# Mutating a nanobody against a bacterial DUF523 protein

The target was a bacterial protein containing a DUF523 domain, a domain of unknown function. The binding site was a mostly helical surface with an adjoining loop, where lysines surrounded exposed hydrophobic side chains.

Target sequence: MMVLISACLLGIRCRYDNKILKLEPSQKKIINNLIKHEVLIPVCPEQLGGLPTPRSPAKIIKNKVMNEQGIDVTQNFKNGAVQIVKLAKIFKIKTVYLKNSSPSCGKSGITTKNLRKLPVKIYHI

Starting nanobody: QVQLQESGGGLVQAGGSLRLSCAASGSTTGVLFMTWYRQAPGKQREWVATMDIDGDTYYASSVEGRFTLSRDNAKNTVYLQMNSLKPEDTAVYYCNLDLLNGDYWGQGTQVTVSS

Predicted starting complex, target first:
């Protein structure tokens, strides 16, 4: 089964600070099981939306995404979410694993919002 | 600036049909998704159906096979054809239009399905 996963959960350097994410033991267990049993498609919605690594960190403020330099990056986040939806369609994805606590992949993130418009199951880890 | 107007709601007996319309005014350039949601009293808003930028359609399992999305580009209108209606389909139905530059909602239209 093909599964989309936040690339940073696999140790890919795509975080805003260009650091490798340090996983909790519960996250490691889930990811190791996925690697063993599934075909993983790693994605970073912020990079797919045209943002570099590293980049200024961003927050969702009302209906916009603003970085710490005061730049509106909402369209980058929305474009990235659209690319994730396109990948889910191409590969007939039914399950997605997203990094929690992120303006793109978190429970309130822009990518999560768009994936909730599809018949996919979303896990935040 | 985009404004959405839903219509076509009403009272119908179980097994009946309704067609909801969502008419958009203003520029709809850059539409990412056209989505129907519904909300029954005392419940959270529930996703019903989506049409994506490529025109592909997706449905919640509770309505798949009974509801059909379609679009009339000349009228700038999206339709939700609802067949084989059940009392559990009773809700206010909301149209949502997601664009790169904004996220727009209609006021909702009431659908009531009596047994």
């Amino acid at each position: 089964m093909m599964v989309l996963i936040s690339a940073c959960l696999l140790g890919i350097r795509c975080r805003y600070d260009n650091k490798i994410l340090k996983l909790e033991p519960s996250q490691k267990k889930i990811i190791n099981n996925l690697i063993k049993h599934e075909v993983l498609i790693p994605v970073c919605p912020e990079q797919l939306g045209g943002l570099p690594t590293p980049r200024s960190p961003a927050k969702i403020i009302k209906n916009k995404v603003m970085n710490e330099q005061g730049i509106d990056v909402t369209q980058n986040f929305k474009n990235g979410a659209v690319q994730i939806v396109k990948l889910a369609k191409i590969f007939k994805i039914k399950t997605v694993y997203l990094k929690n606590s992120s303006p793109s992949c978190g429970k309130s993130g822009i990518t999560t919002k768009n994936l909730r418009k599809l018949p996919v199951k979303i896990y935040h880890i | 600036q985009v404004q959405l107007q839903e219509s076509g709601g009403g009272l119908v007996q179980a097994g009946g049909s309704l067609r909801l319309s969502c008419a958009a005014s203003g520029s709809t350039t850059g539409v990412l998704f056209m989505t129907w949601y519904r909300q029954a009293p005392g419940k959270q808003r529930e996703w019903v159906a989506t049409m994506d930028i490529d025109g592909d359609t997706y449905y919640a399992s509770s309505v798949e096979g009974r509801f059909t999305l379609s679009r009339d580009n000349a009228k700038n209108t999206v339709y939700l054809q609802m067949n084989s209606l059940k009392p559990e389909d009773t809700a206010v139905y909301y149209c949502n239009l997601d664009l790169l530059n904004g996220d727009y909602w209609g006021q909702g239209t009431q659908v009531t399905v009596s047994s």

Residues are numbered sequentially along each chain, without an antibody numbering scheme. However believable they look, all the structures and binding effects here were computed, not measured.

In the starting model, the nanobody's CDR1 met the target's valines, while CDR2 and framework residue W47 covered target K89 and the K117–P119 stretch. CDR3 reached target K78, K113 and K117. Each mutant was built on and compared with the baseline, the best design up to that point.

## 1. Y58N, L99I, L100T

The mutant carrying Y58N, L99I and L100T was predicted to bind far more weakly. In CDR2, Y58 had rested against target K89 and P119. In CDR3, the L99 backbone had hydrogen-bonded to target K78, with L100 only grazing that helix. No reliable complex emerged. Losing the broad aromatic face at 58 may have mattered, but the mutations were not separated.

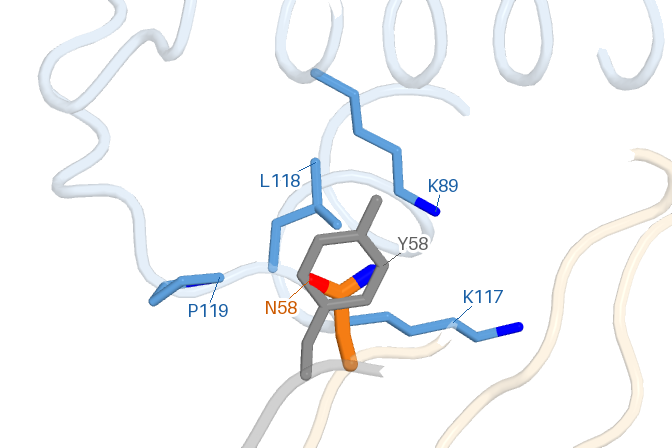
Y58N beside target K89, K117, L118 and P119, with the old side chain gray, the new one orange and target residues blue. Each close-up shows one of several predicted models, with close polar atoms joined by dashes; the text goes by what most predictions agree on, which may be fewer bonds.

## 2. D52Y, D54K

With D52Y and D54K in CDR2, predicted affinity fell sharply. Both aspartates had formed salt bridges with target K89. The mutant, which could not be placed with confidence, had lost both negative charges and gained a positive one that would be expected to repel that lysine.

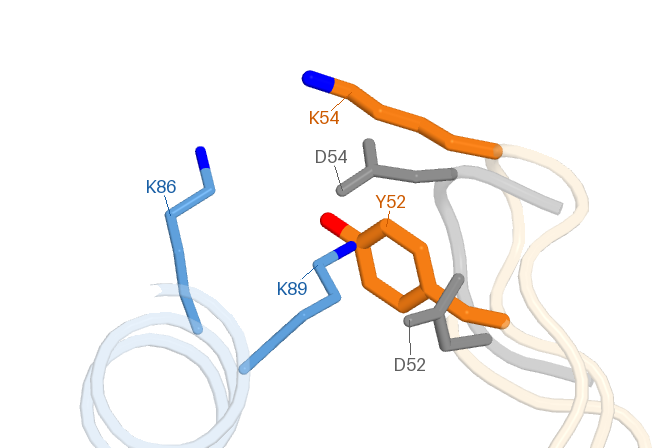
D52Y and D54K, overlaid on the baseline pose, near target K86 and K89.

## 3. T50I, L100F

T50I with L100F underperformed badly in silico. T50, in CDR2, had lain against target K117 and hydrogen-bonded to its backbone. Isoleucine keeps threonine's branching but lacks its hydroxyl, a possible reason why no dependable binding mode was found. The larger ring at CDR3 position 100 could also have contributed.

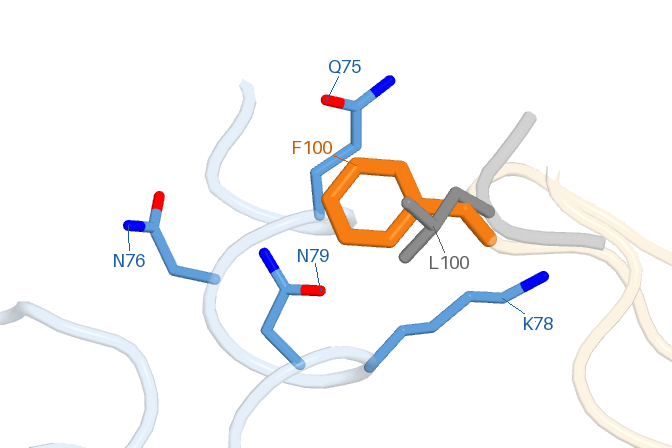
L100F, overlaid on the baseline pose, near target Q75, N76, K78 and N79.

## 4. D54A, D98N

Together, D54A and D98N were predicted to be very harmful. D54 had paired with target K89, and CDR3's D98 with target K78 and K117. The mutant's placement was uncertain. Asparagine matches aspartate in shape but is neutral, like alanine, so the pair probably weakened electrostatic attraction on both sides of the site.

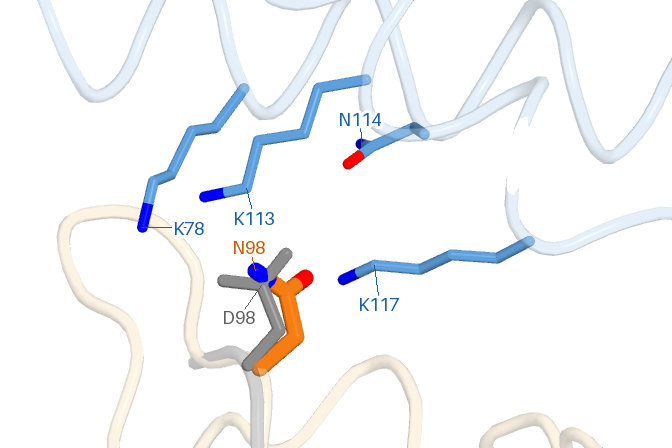
D98N, overlaid on the baseline pose, among target K78, K113, N114 and K117.

## 5. L32A, G102E

Predicted affinity was far lower with L32A and G102E. L32, in CDR1, had covered target V82, which alanine's methyl group would struggle to reach. G102 had only brushed target K78, and although glutamate might seem to suit a lysine, replacing glycine restricts the shapes a loop can take. Without a trustworthy model, either explanation remained possible.

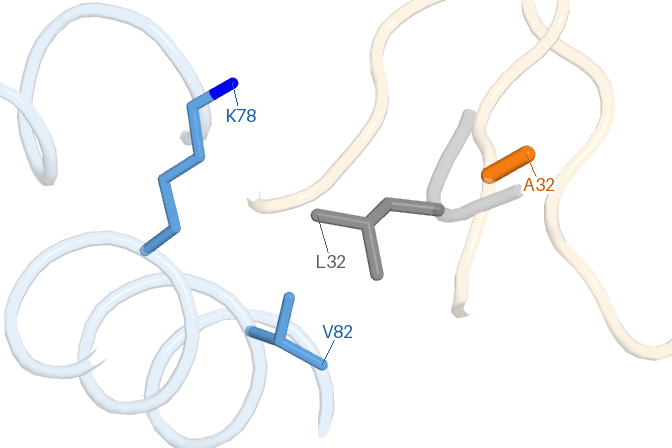
L32A, overlaid on the baseline pose, near target K78 and V82.

## 6. D56Q, L100Y

The D56Q and L100Y mutant was predicted to bind much more weakly. CDR2's D56 had both leaned on target K89 and formed a salt bridge with it, which neutral glutamine cannot do. Tyrosine added bulk where L100 had made only glancing contact. The complex was too uncertain to show which mattered more.

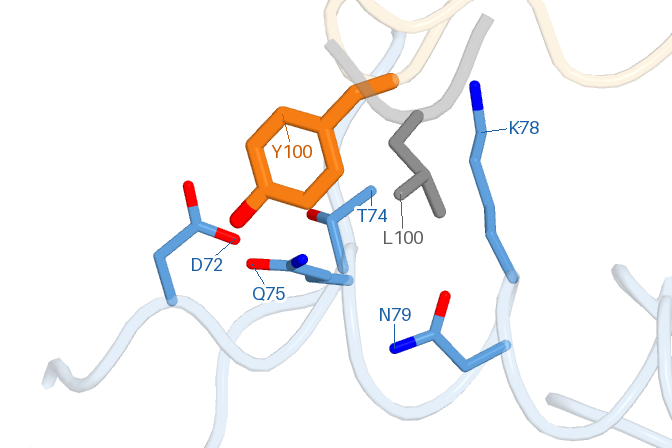
L100Y near target D72, T74, Q75, K78 and N79.

## 7. F33N

F33N alone caused a steep fall in predicted affinity. This CDR1 phenylalanine had nestled against target V85, N114 and K117, and without it no convincing complex formed. Here the loss belonged to one mutation. A small polar amide probably could not replace the ring's fit against the valine and the lysine's hydrocarbon stem.

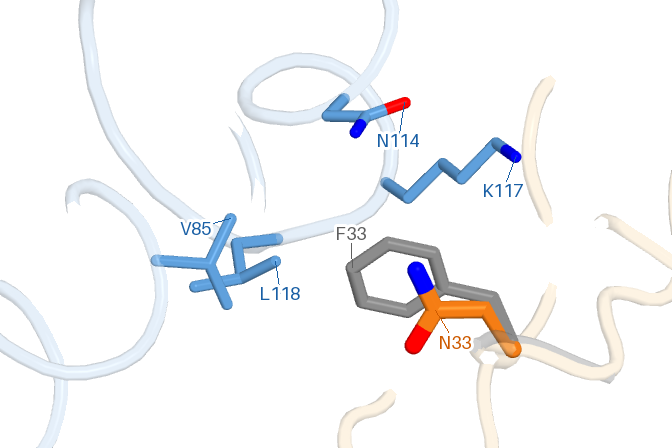
F33N, overlaid on the baseline pose, near target V85, N114, K117 and L118.

## 8. F33H, D54N, Y58W

The combination of F33H, D54N and Y58W strongly underperformed in silico. Histidine put a smaller, more polar ring where F33 had met target V85, asparagine removed a charge facing target K89, and tryptophan enlarged the ring that had covered target P119. No position on the target was well supported, and no single mutation could be blamed.

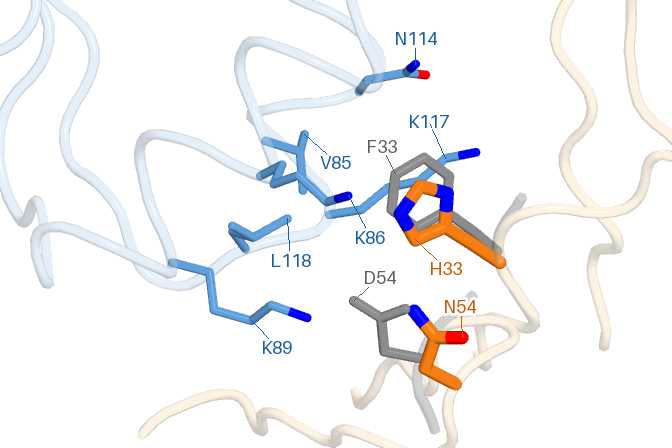
F33H and D54N, overlaid on the baseline pose, near target V85, K86, K89, N114, K117 and L118.

## 9. T57L, L99S

With T57L and L99S, the nanobody was predicted to bind more tightly, and this mutant became the baseline. CDR2 position 57 had no consistent target contact before or after. S99 kept the hydrogen bond to target K78, which used the nanobody's backbone and so did not need leucine. These contacts did not explain the gain, though an effect on loop shape was conceivable.

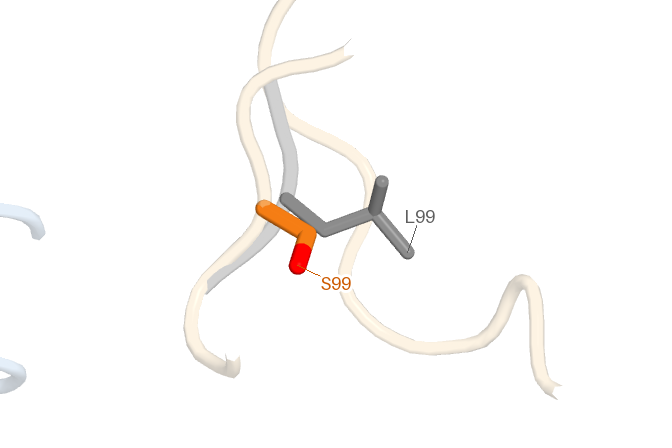
L99S, with no target residue near enough to be drawn.

## 10. T50M, N96D

T50M with N96D was predicted to be highly harmful. Methionine replaced the compact threonine against target K117 with a longer side chain lacking a hydroxyl. At the base of CDR3, N96 had scarcely reached that same lysine. The mutant had no credible docking position, so adding a negative charge there was not enough to offset whatever the pair had disrupted.

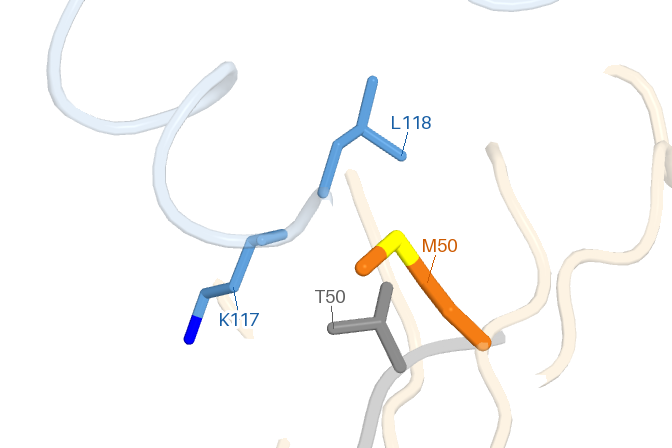
T50M beside target K117 and L118.

## 11. F33W, D103T

Predicted affinity fell a long way with F33W and D103T. Tryptophan brought a larger ring to the spot between target V85, N114 and K117, while threonine removed the CDR3 charge that had paired with target K113. The binding mode was unresolved, leaving crowding and lost attraction as candidate causes.

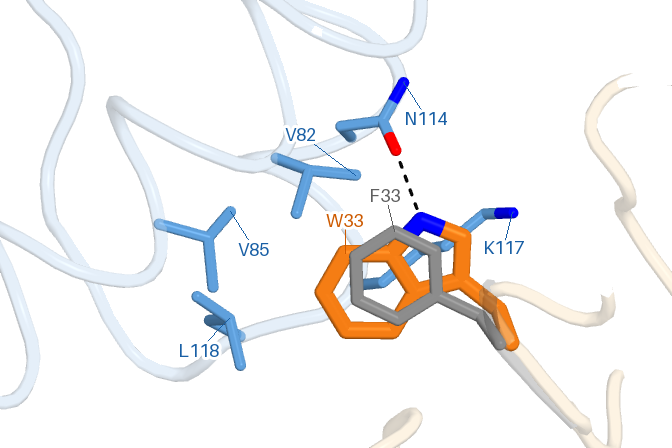
F33W among target V82, V85, N114, K117 and L118.

## 12. F33W, G102N

Pairing F33W with G102N gave lower predicted affinity. W33 kept the phenylalanine's contacts and added a hydrogen bond to target N114. However, the backbone hydrogen bond that G102 made to target K78 in the current baseline disappeared, as did L32's packing on that lysine. Those losses may have outweighed the new bond. Because tryptophan could fit here, D103T became the likelier cause of mutant 11's larger drop.

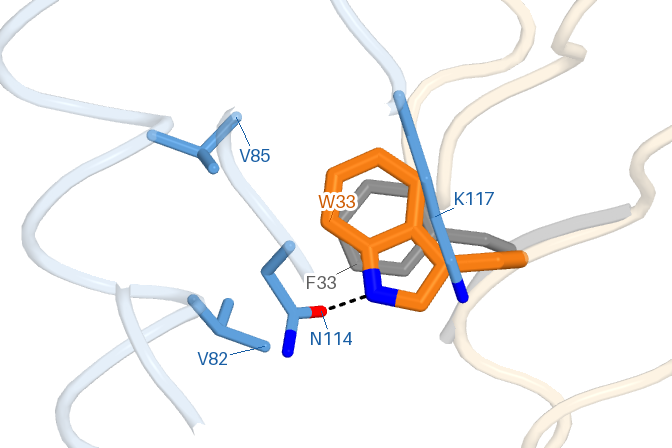
F33W beside target V82, V85, N114 and K117.

## 13. D52E, D103N

The mutant with D52E and D103N was predicted to bind far more weakly. Glutamate kept the charge that had faced target K89 but extended its reach, and asparagine neutralized the partner of target K113. No reliable complex resulted. This again cast suspicion on neutralizing D103, though the longer acid at 52 might also have fitted poorly.

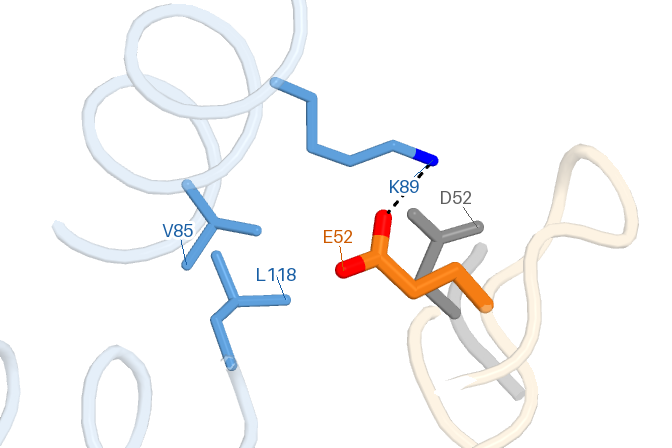
D52E near target V85, K89 and L118.

## 14. I53F

I53F alone raised predicted affinity greatly and was carried into the baseline. In CDR2, I53 had only skimmed target V82, whereas F53 lay against target V82, V85 and K86. These residues share one face of a helix, and the ring probably helped by burying the valines and part of the lysine's stem.

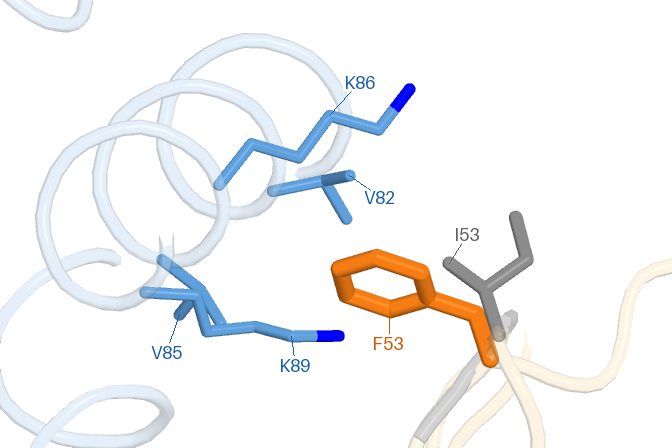
I53F beside target V82, V85, K86 and K89.

## 15. T50P, D98W, S99A

T50P, D98W and S99A together underperformed heavily in silico, and the mutant could not be positioned reliably. Proline removed the hydroxyl beside target K117 and may have distorted the nanobody's strand. Tryptophan put uncharged bulk where D98 had bridged target K78 and K117. Alanine could in principle have kept position 99's backbone bond to target K78, making it the least obvious cause.

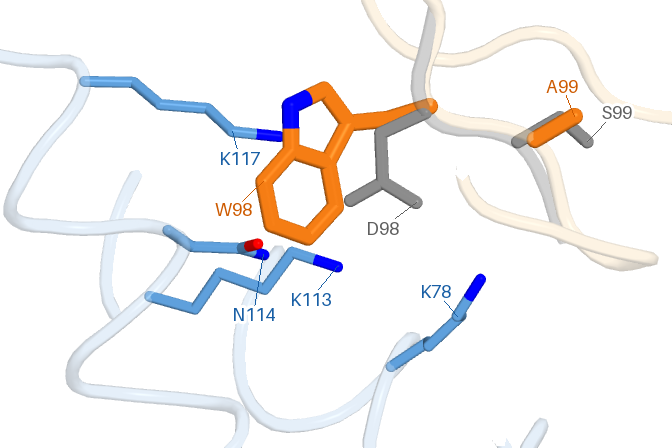
D98W and S99A, overlaid on the baseline pose, near target K78, K113, N114 and K117.

## 16. T29D, Y58W, D98E

Predicted affinity rose with T29D, Y58W and D98E, and all were kept. CDR1 position 29 made no lasting target contact in either form. Y58 had touched target L118 and P119 in this baseline, and W58 reached K89 as well. E98 retained the salt bridge to target K117, traded the one to K78 for packing, and gained a hydrogen bond to N114. The wider ring and longer acid were both plausible contributors, but neither was tested alone.

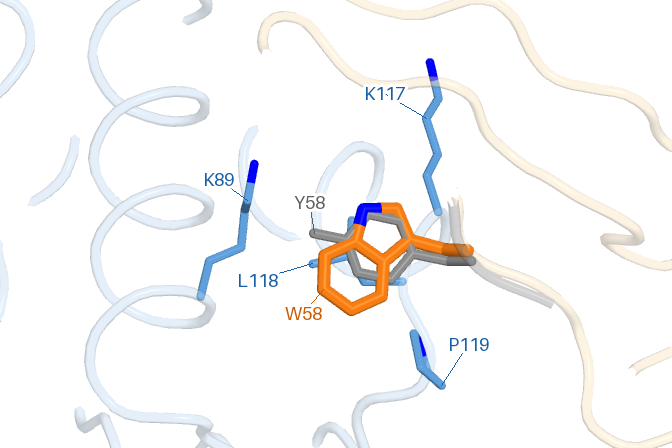
Y58W beside target K89, K117, L118 and P119.

## The final design

Mutant 16 was the best overall, carrying T29D, I53F, T57L, Y58W, D98E and L99S. Its interface was modelled with confidence, and it was predicted to bind far more tightly than the starting nanobody.

Final nanobody: QVQLQESGGGLVQAGGSLRLSCAASGSTDGVLFMTWYRQAPGKQREWVATMDFDGDLWYASSVEGRFTLSRDNAKNTVYLQMNSLKPEDTAVYYCNLESLNGDYWGQGTQVTVSS

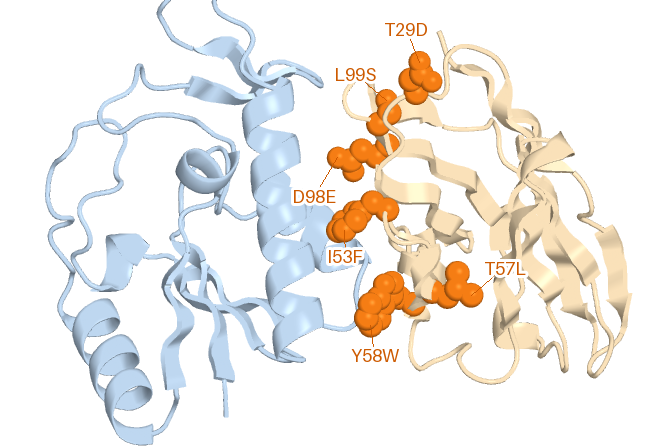
The final complex, with the target pale blue, the nanobody pale orange and side chains that differ from the start as orange spheres.

## What this target wants

The predictions favored hydrophobic cover for the helix bearing target V82 and V85, supplied by nanobody L32, F33 and F53. The phenylalanines had the clearest support, each from a single mutation. Aromatic W47 and W58 covered target L118 and P119, while small, hydroxyl-bearing T50 met the target K117 backbone.

They also favored acids facing the lysines: nanobody D52, D54 and D56 around target K89, and aspartate or glutamate at 98 for target K117. D103 appeared worth keeping, although its salt bridge to target K113 was absent from the final model. In CDR3, S99 and G102 held target K78 through their backbones, while L100 and N101 met target Q75.

The changes to avoid, on these predictions, were a small polar residue at 33 and, less certainly because they came in combinations, neutralizing or reversing the interface acids, shrinking L32, and replacing T50, L100 or G102.